# Nanobody mutations against a DUF4440 domain-containing protein

Target, a DUF4440 domain-containing protein from Hyphomonadaceae: MPDFSDIWDIEKQLWTGPAEEYDRLMAPHCVMVFPLPAGILKREKIIETVKLAPRWDHVEFDSETAVQSGEGTVTLAYVGRCLKDHDTYEAYCSSTYVKSDKGWQIVQHQQTPA

Starting nanobody, numbered sequentially along the chain: QVQLVESGGGLVQAGASLRLSCAASGSIDYSRLQSVGWYRQAPGKQRELVAAINFGFGLINYADSVKGRFTISRDRAKNMVYLQMNSLKPEDTAVYYCNFQFLKSRRTYDSWGQGTQVTVSS

Predicted starting complex, target first:
Amino acid sequence: MPDFSDIWDIEKQLWTGPAEEYDRLMAPHCVMVFPLPAGILKREKIIETVKLAPRWDHVEFDSETAVQSGEGTVTLAYVGRCLKDHDTYEAYCSSTYVKSDKGWQIVQHQQTPA
Amino acid sequence: QVQLVESGGGLVQAGASLRLSCAASGSIDYSRLQSVGWYRQAPGKQRELVAAINFGFGLINYADSVKGRFTISRDRAKNMVYLQMNSLKPEDTAVYYCNFQFLKSRRTYDSWGQGTQVTVSS
């Protein structure tokens, strides 16, 4: 199976990494879909809302699947399980990445609550 | 069953501050908790989001009308959610409700408090 460890590392940064990195990790046109009340967010709103919240301390991925479409598009699917202090959260997730001259950048994410 | 009780409302003058508290009790399954938040309803209007902590990547959302003036926070050990409201305006007059949203099977369900009245005089 192809090794997409770079892209999986980026995915983990969306959960646990500094909010300031989102501007670099996202493609210019990125959309994410979260459970309500967050809902459907576009690039600028994603950055705004993530900056206001603490980051998860730890995330584990399970059932990882990656599908490549041509040279420049990869879709990830996984179960994300995360922890901060005593808070936990679990969701079935998908993310789509496109290749650019800046490397792989996310264009789409969706969470289906578990 | 989760029970939510809001407190901290009252009558204040424009420009004042208030801090709302939401005490959660009962059987709280934190593993299924998806968001906690504050909503408000003014007379003749629909209930609207004020502020929410959404657990996805870690997100806090505010209504545009309250950004920079209101701050949501949470004390997990005490089962409390707070709304700090600064620079209050008459337009903030409403009943404020606390909300916890949980996942259950293929749908979400939520619990609401009875609300606390905030009245801001000009």

All structures and effects on binding described here are computed predictions, not measurements.

## p.Gln34Leu

Is the nanobody predicted to bind the target better with p.Gln34Leu? Yes, better. In CDR1, Gln34 rests against target Pro113, while leucine reaches both Pro113 and Tyr89. A nonpolar side chain probably suits these rings better than an amide does, although binder Arg76 stops packing against target Asp87. This variant becomes the template, the best design so far, on which further mutations are made.

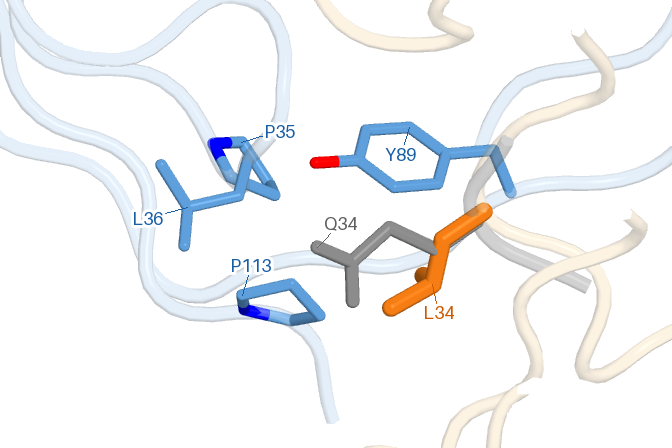
Position 34 with the old glutamine in gray, the new leucine in orange, and target residues including Tyr89 and Pro113 in blue. Throughout, dashed lines are the polar contacts of just the one model drawn; some don't hold up in repeat predictions, and the text doesn't count them.

## p.Leu59Pro

Is the p.Leu59Pro variant predicted to bind more strongly than the template? No, far more weakly. Leu59 in CDR2 nestles against target Phe34, Thr49 and Val50, but with proline no reliable binding arrangement emerges. Proline probably cannot fill the same hydrophobic space, and it may distort the backbone. Leu59 stays.

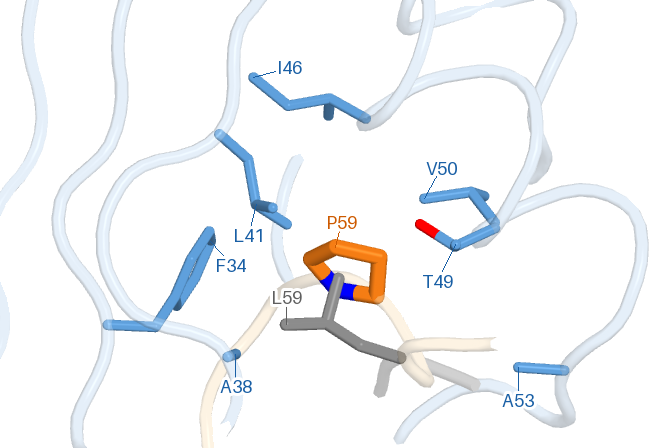
p.Leu59Pro beside target Phe34, Thr49 and Val50.

## p.Phe55Leu

How would you describe the predicted impact of p.Phe55Leu on binding? Strongly negative, most likely. Phe55 in CDR2 lies against target Trp56, Asp87 and Tyr89, whereas the leucine variant cannot be placed on the target with confidence. A broad, flat ring may suit the aromatic neighbours better than a branched chain. The template is unchanged.

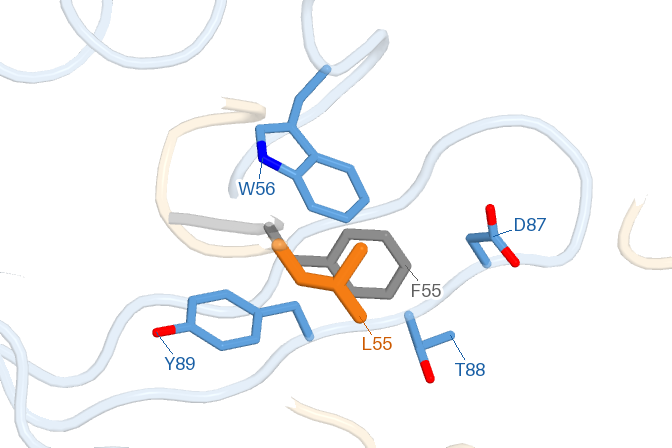
p.Phe55Leu near target Trp56, Asp87 and Tyr89.

## p.Asn54Leu

Suppose p.Asn54Leu were present. Would the nanobody be expected to become a poorer binder? Yes, much poorer. Asn54 in CDR2 touches Pro37 and Ala38 in a target loop, and leucine leaves the modelled complex uncertain. This spot may be too tight for leucine, or may prefer a polar group near the loop's backbone. The mutation is dropped.

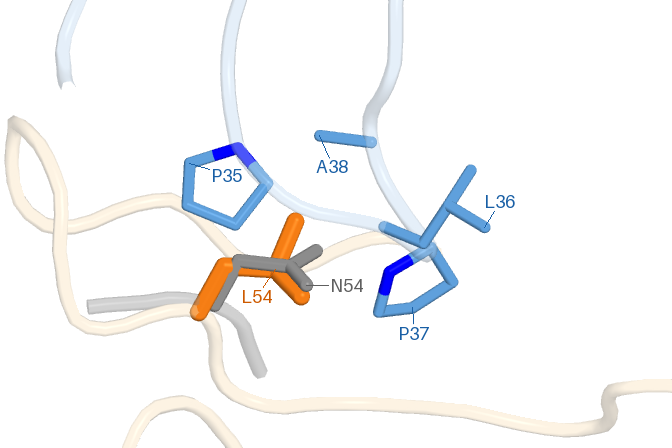
p.Asn54Leu against the target loop from Pro35 to Ala38.

## p.Leu59Asp

Does p.Leu59Asp weaken or strengthen the predicted grip on the target? It weakens it greatly. Leucine's fit against target Phe34, Thr49 and Val50 gives way to a complex with no dependable arrangement. Burying a charge there would be costly, and the proline and aspartate results together suggest a need for a sizeable hydrophobic side chain. Leu59 again stays.

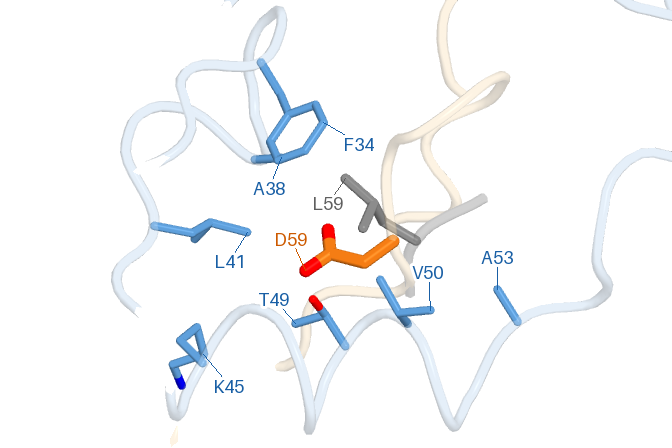
p.Leu59Asp laid onto the template's pose, near target Phe34, Thr49 and Val50.

## p.Phe57Leu

Does the modelled nanobody bind better with p.Phe57Leu? No, far worse. Phe57 in CDR2 sits among target Leu14, Trp15, Tyr22, Met32, Phe34 and His109, and its backbone hydrogen-bonds to target Arg55. With leucine, the binder's position becomes doubtful. The ring probably anchors CDR2 in an aromatic-rich pocket that leucine underfills, and the template keeps it.

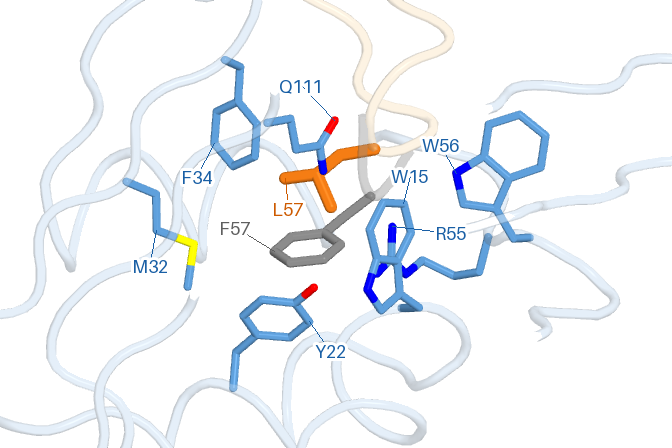
p.Phe57Leu among target Trp15, Tyr22, Met32 and Phe34.

## p.Gly58Asp

Is the p.Gly58Asp variant predicted to bind more strongly? No, it appears to bind much more weakly. Gly58 in CDR2 only grazes target Thr49, Val50 and the stretch from Ala53 to Trp56. Aspartate yields no convincing complex, perhaps because its charge is shut away from water against a largely nonpolar surface. It is not carried forward.

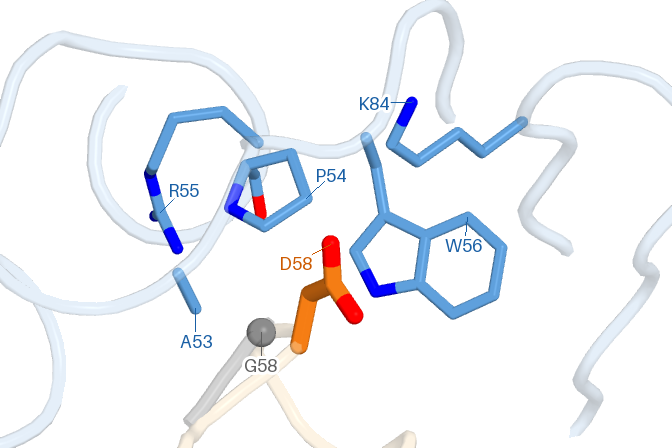
p.Gly58Asp beside target Ala53, Pro54, Arg55 and Trp56.

## p.Ser35Val

What impact is p.Ser35Val expected to have on binding? A very negative one, most likely. Ser35 in CDR1 makes only glancing contact with target Leu36 and Pro37, yet the valine variant has no trustworthy placement. The contacts do not explain so large a loss, though valine might disturb the binder's own structure. Serine remains.

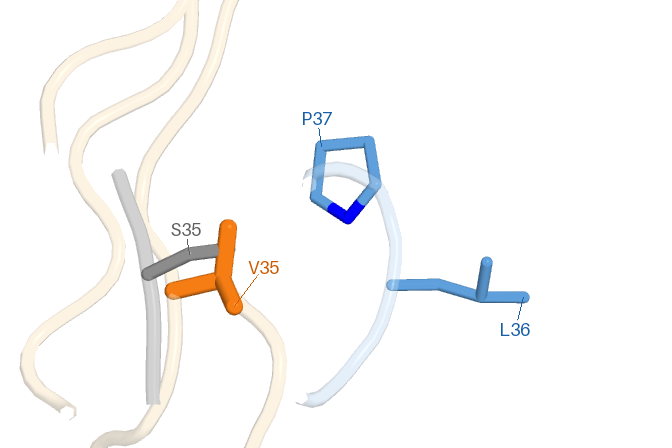
p.Ser35Val near target Leu36 and Pro37.

## p.Arg32Met

Suppose p.Arg32Met were present. Would predicted binding be poorer? Yes, far poorer. Arg32 in CDR1 hydrogen-bonds to the backbone of Ala114, the last residue of the target chain shown, while methionine merely brushes it. Methionine is long and flexible but cannot donate that bond, which probably accounts for the loss. The template retains Arg32.

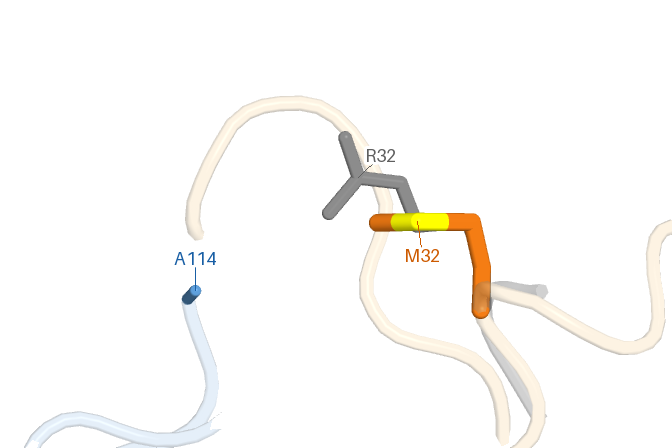
p.Arg32Met next to target Ala114.

## p.Gln101Arg

Is p.Gln101Arg predicted to loosen or tighten the binder's grip? To tighten it. Gln101 in CDR3 scarcely reaches target Leu36, whereas arginine packs against that residue and hydrogen-bonds to its backbone. The extra length appears to bring a hydrogen-bond donor within range. This variant, carrying Leu34 and Arg101, becomes the template.

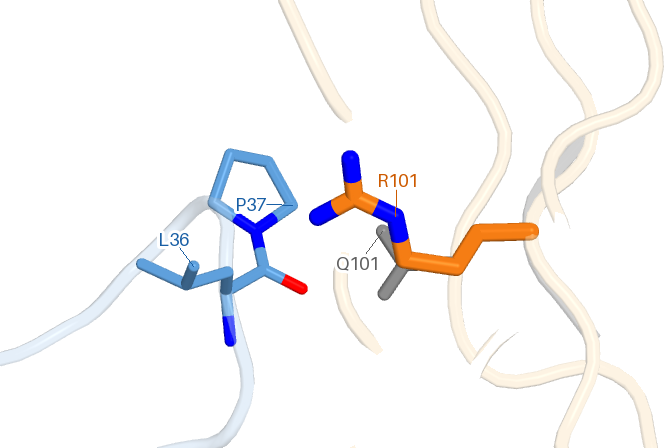
p.Gln101Arg beside target Leu36 and Pro37.

## p.Phe55Leu alongside Leu34 and Arg101

Is the updated template predicted to bind better with p.Phe55Leu? No, far worse. Like phenylalanine, leucine touches target Trp56 and Tyr89 and forms a backbone hydrogen bond to Trp56, but its neighbours fare less well. Binder Leu34 loses target Tyr89, binder Gly56 loses its hydrogen bond to target Trp56, and binder Phe57 loses target Tyr22, although binder Arg76 packs against target Asp87 again. The Phe55 ring may help seat the surrounding residues, and it stays.

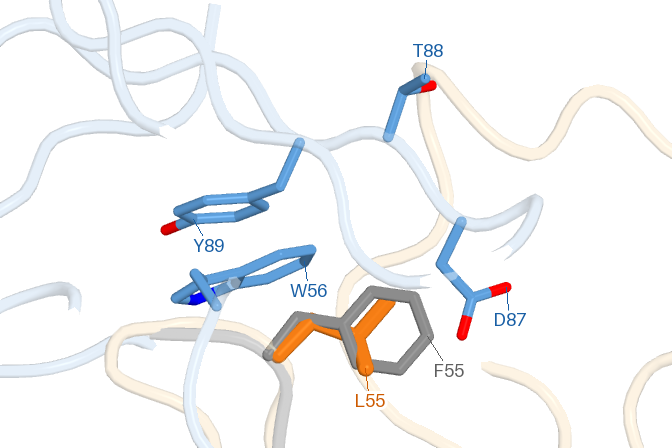
p.Phe55Leu in the Arg101 template, near target Trp56, Asp87 and Tyr89.

## p.Ile60Thr

Is the p.Ile60Thr variant expected to bind more strongly? No, much more weakly. Ile60 in CDR2 forms a backbone-to-backbone hydrogen bond with target Thr49 and leans on target Leu52 and Ala53. With threonine, the arrangement of the complex is unresolved. Threonine keeps the branched shape but is smaller and polar, so it probably covers this patch poorly. Ile60 is kept.

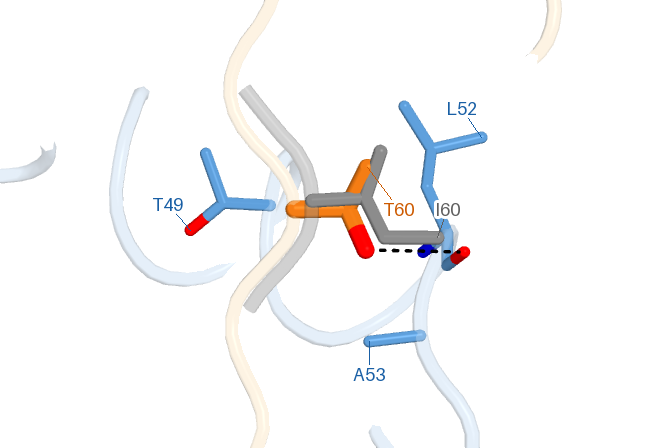
p.Ile60Thr against target Thr49, Leu52 and Ala53.

## p.Asn54Thr

How would you describe the computed impact of p.Asn54Thr on binding? Positive, most likely. Asparagine touches target Pro37 and Ala38, while threonine fits against Pro35 and Ala38. The gain comes even though binder Phe55 loses its backbone hydrogen bond to target Trp56. Set beside the leucine result, this suggests that position 54 favors a compact side chain with some polarity. Thr54 joins the template.

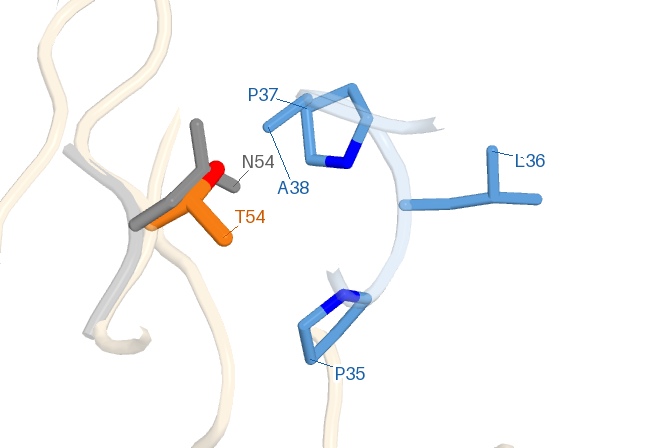
p.Asn54Thr beside target Pro35, Pro37 and Ala38.

## p.Gly56Ala

Suppose p.Gly56Ala were present. Would the modelled nanobody become a poorer binder? No, it would be about as good as before. This CDR2 position keeps its backbone hydrogen bond to target Trp56, and the added methyl group meets target Phe34. However, binder Thr54 loses contact with target Pro35, so the changes may cancel. The template keeps Gly56.

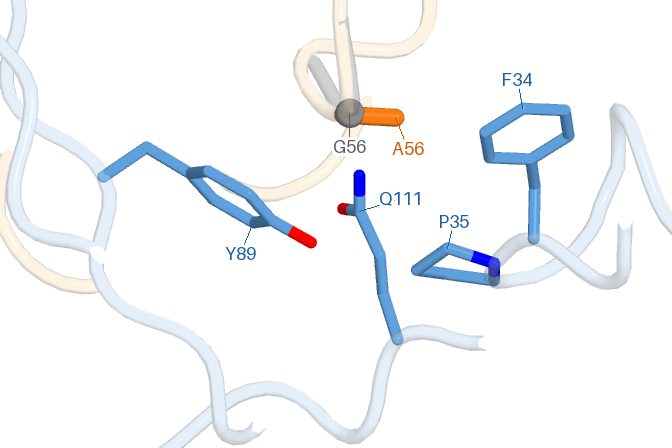
p.Gly56Ala near target Phe34, Pro35, Tyr89 and Gln111.

## p.Gly58Pro

Does p.Gly58Pro weaken or strengthen the predicted hold on the target? It strengthens it. Where glycine only skims the surface, proline packs against target Ala53, Pro54, Arg55 and Trp56. Its ring appears to fill the gap without the charge that aspartate brings, and it may also stiffen CDR2 in a suitable shape. Pro58 enters the template.

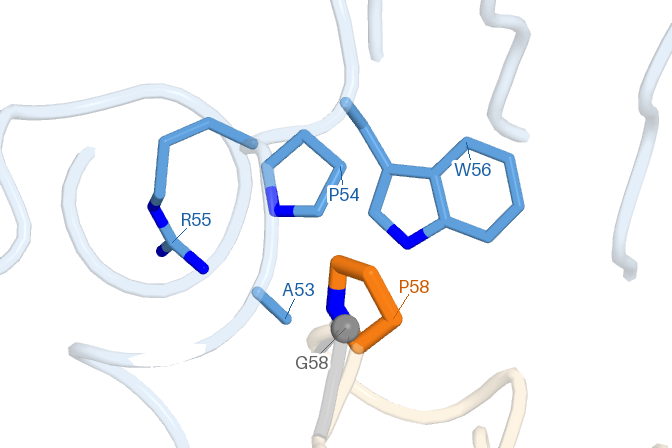
p.Gly58Pro against the target stretch from Ala53 to Trp56.

## p.Ser31Thr

Is predicted binding better with p.Ser31Thr? No, about the same. Serine and threonine at this CDR1 position both make only slight contact with target Thr88. At the rim of the interface, an extra methyl group seems to find little to do. Ser31 remains.

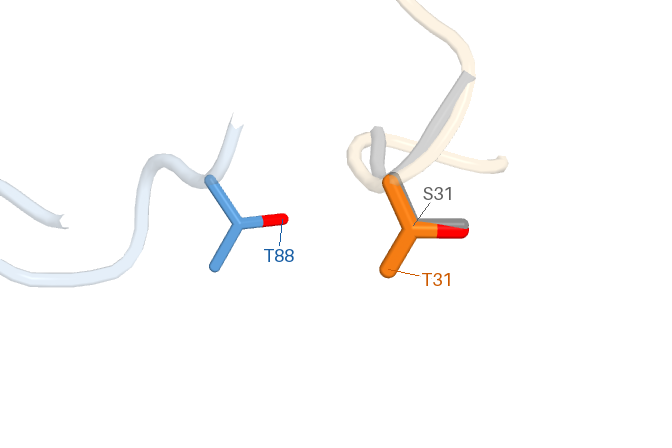
p.Ser31Thr near target Thr88.

## p.Ile60Gly

Is the p.Ile60Gly variant predicted to bind more strongly? No, it appears to bind far more weakly. Glycine loses isoleucine's packing against target Leu52 and Ala53 and its backbone hydrogen bond with target Thr49, remaining only loosely near Thr49 and Ala53. Binder Asn61 also slips off Thr49. As with threonine, hydrophobic bulk seems to be what is missing, and it may help hold the backbone in place. Ile60 stays.

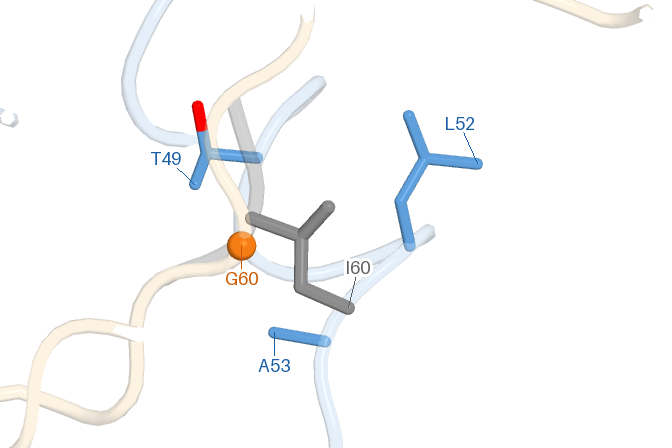
p.Ile60Gly beside target Thr49, Leu52 and Ala53.

## p.Arg101Leu

What is the predicted impact of p.Arg101Leu on binding? Strongly negative, most likely. Arginine's hydrogen bond to the backbone of target Leu36 disappears, and leucine hardly meets that residue. A new contact between binder Arg76 and target His86 does not compensate. Glutamine falls short here too, so the position seems to need both reach and a hydrogen-bond donor. Arg101 is retained.

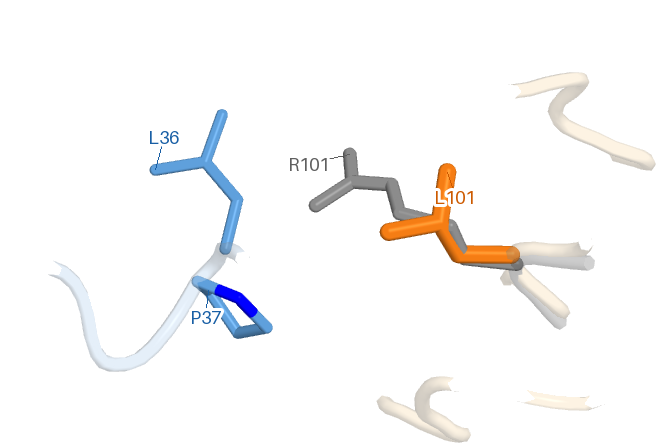
p.Arg101Leu near target Leu36 and Pro37.

## The resulting design

The best design overall carries p.Gln34Leu/p.Asn54Thr/p.Gly58Pro/p.Gln101Arg. It is predicted to bind far better than the starting nanobody, with a confidently modelled interface.

Final sequence: QVQLVESGGGLVQAGASLRLSCAASGSIDYSRLLSVGWYRQAPGKQRELVAAITFGFPLINYADSVKGRFTISRDRAKNMVYLQMNSLKPEDTAVYYCNFRFLKSRRTYDSWGQGTQVTVSS

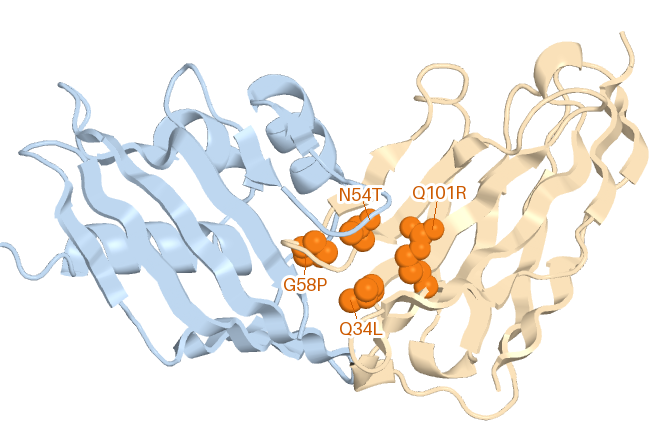
The whole final complex, with the target in pale blue, the binder in pale orange and the side chains that differ from the start as orange spheres.

## What the predictions favor for this target

The predictions favor an interface carried by a largely hydrophobic CDR2. Binder Phe57 fills the pocket around target Trp15, Tyr22 and Phe34, and binder Phe55 lies against target Trp56 and Tyr89; both appear to need their aromatic rings. Binder Leu59 and Ile60 supply nonpolar bulk along the target helix around Thr49 to Leu52. Among the residues tried, compact threonine does best at binder position 54 and proline at 58.

Around this core, the predictions favor binder Leu34 against target Pro113, and arginines at binder positions 32 and 101 that reach the backbone of target Ala114 and Leu36. Framework Lys67 forms a salt bridge with target Glu48, as do Arg74 and Arg76 with target Asp87, but their importance is untested. Binder positions 31 and 56 tolerate an extra methyl group without clear gain.

The changes to avoid in the binder, according to the predictions, are leucine at 54, 55 or 57, aspartate at 58 or 59, proline at 59, a smaller or polar residue at 60, valine at 35, and nonpolar replacements for Arg32 or Arg101.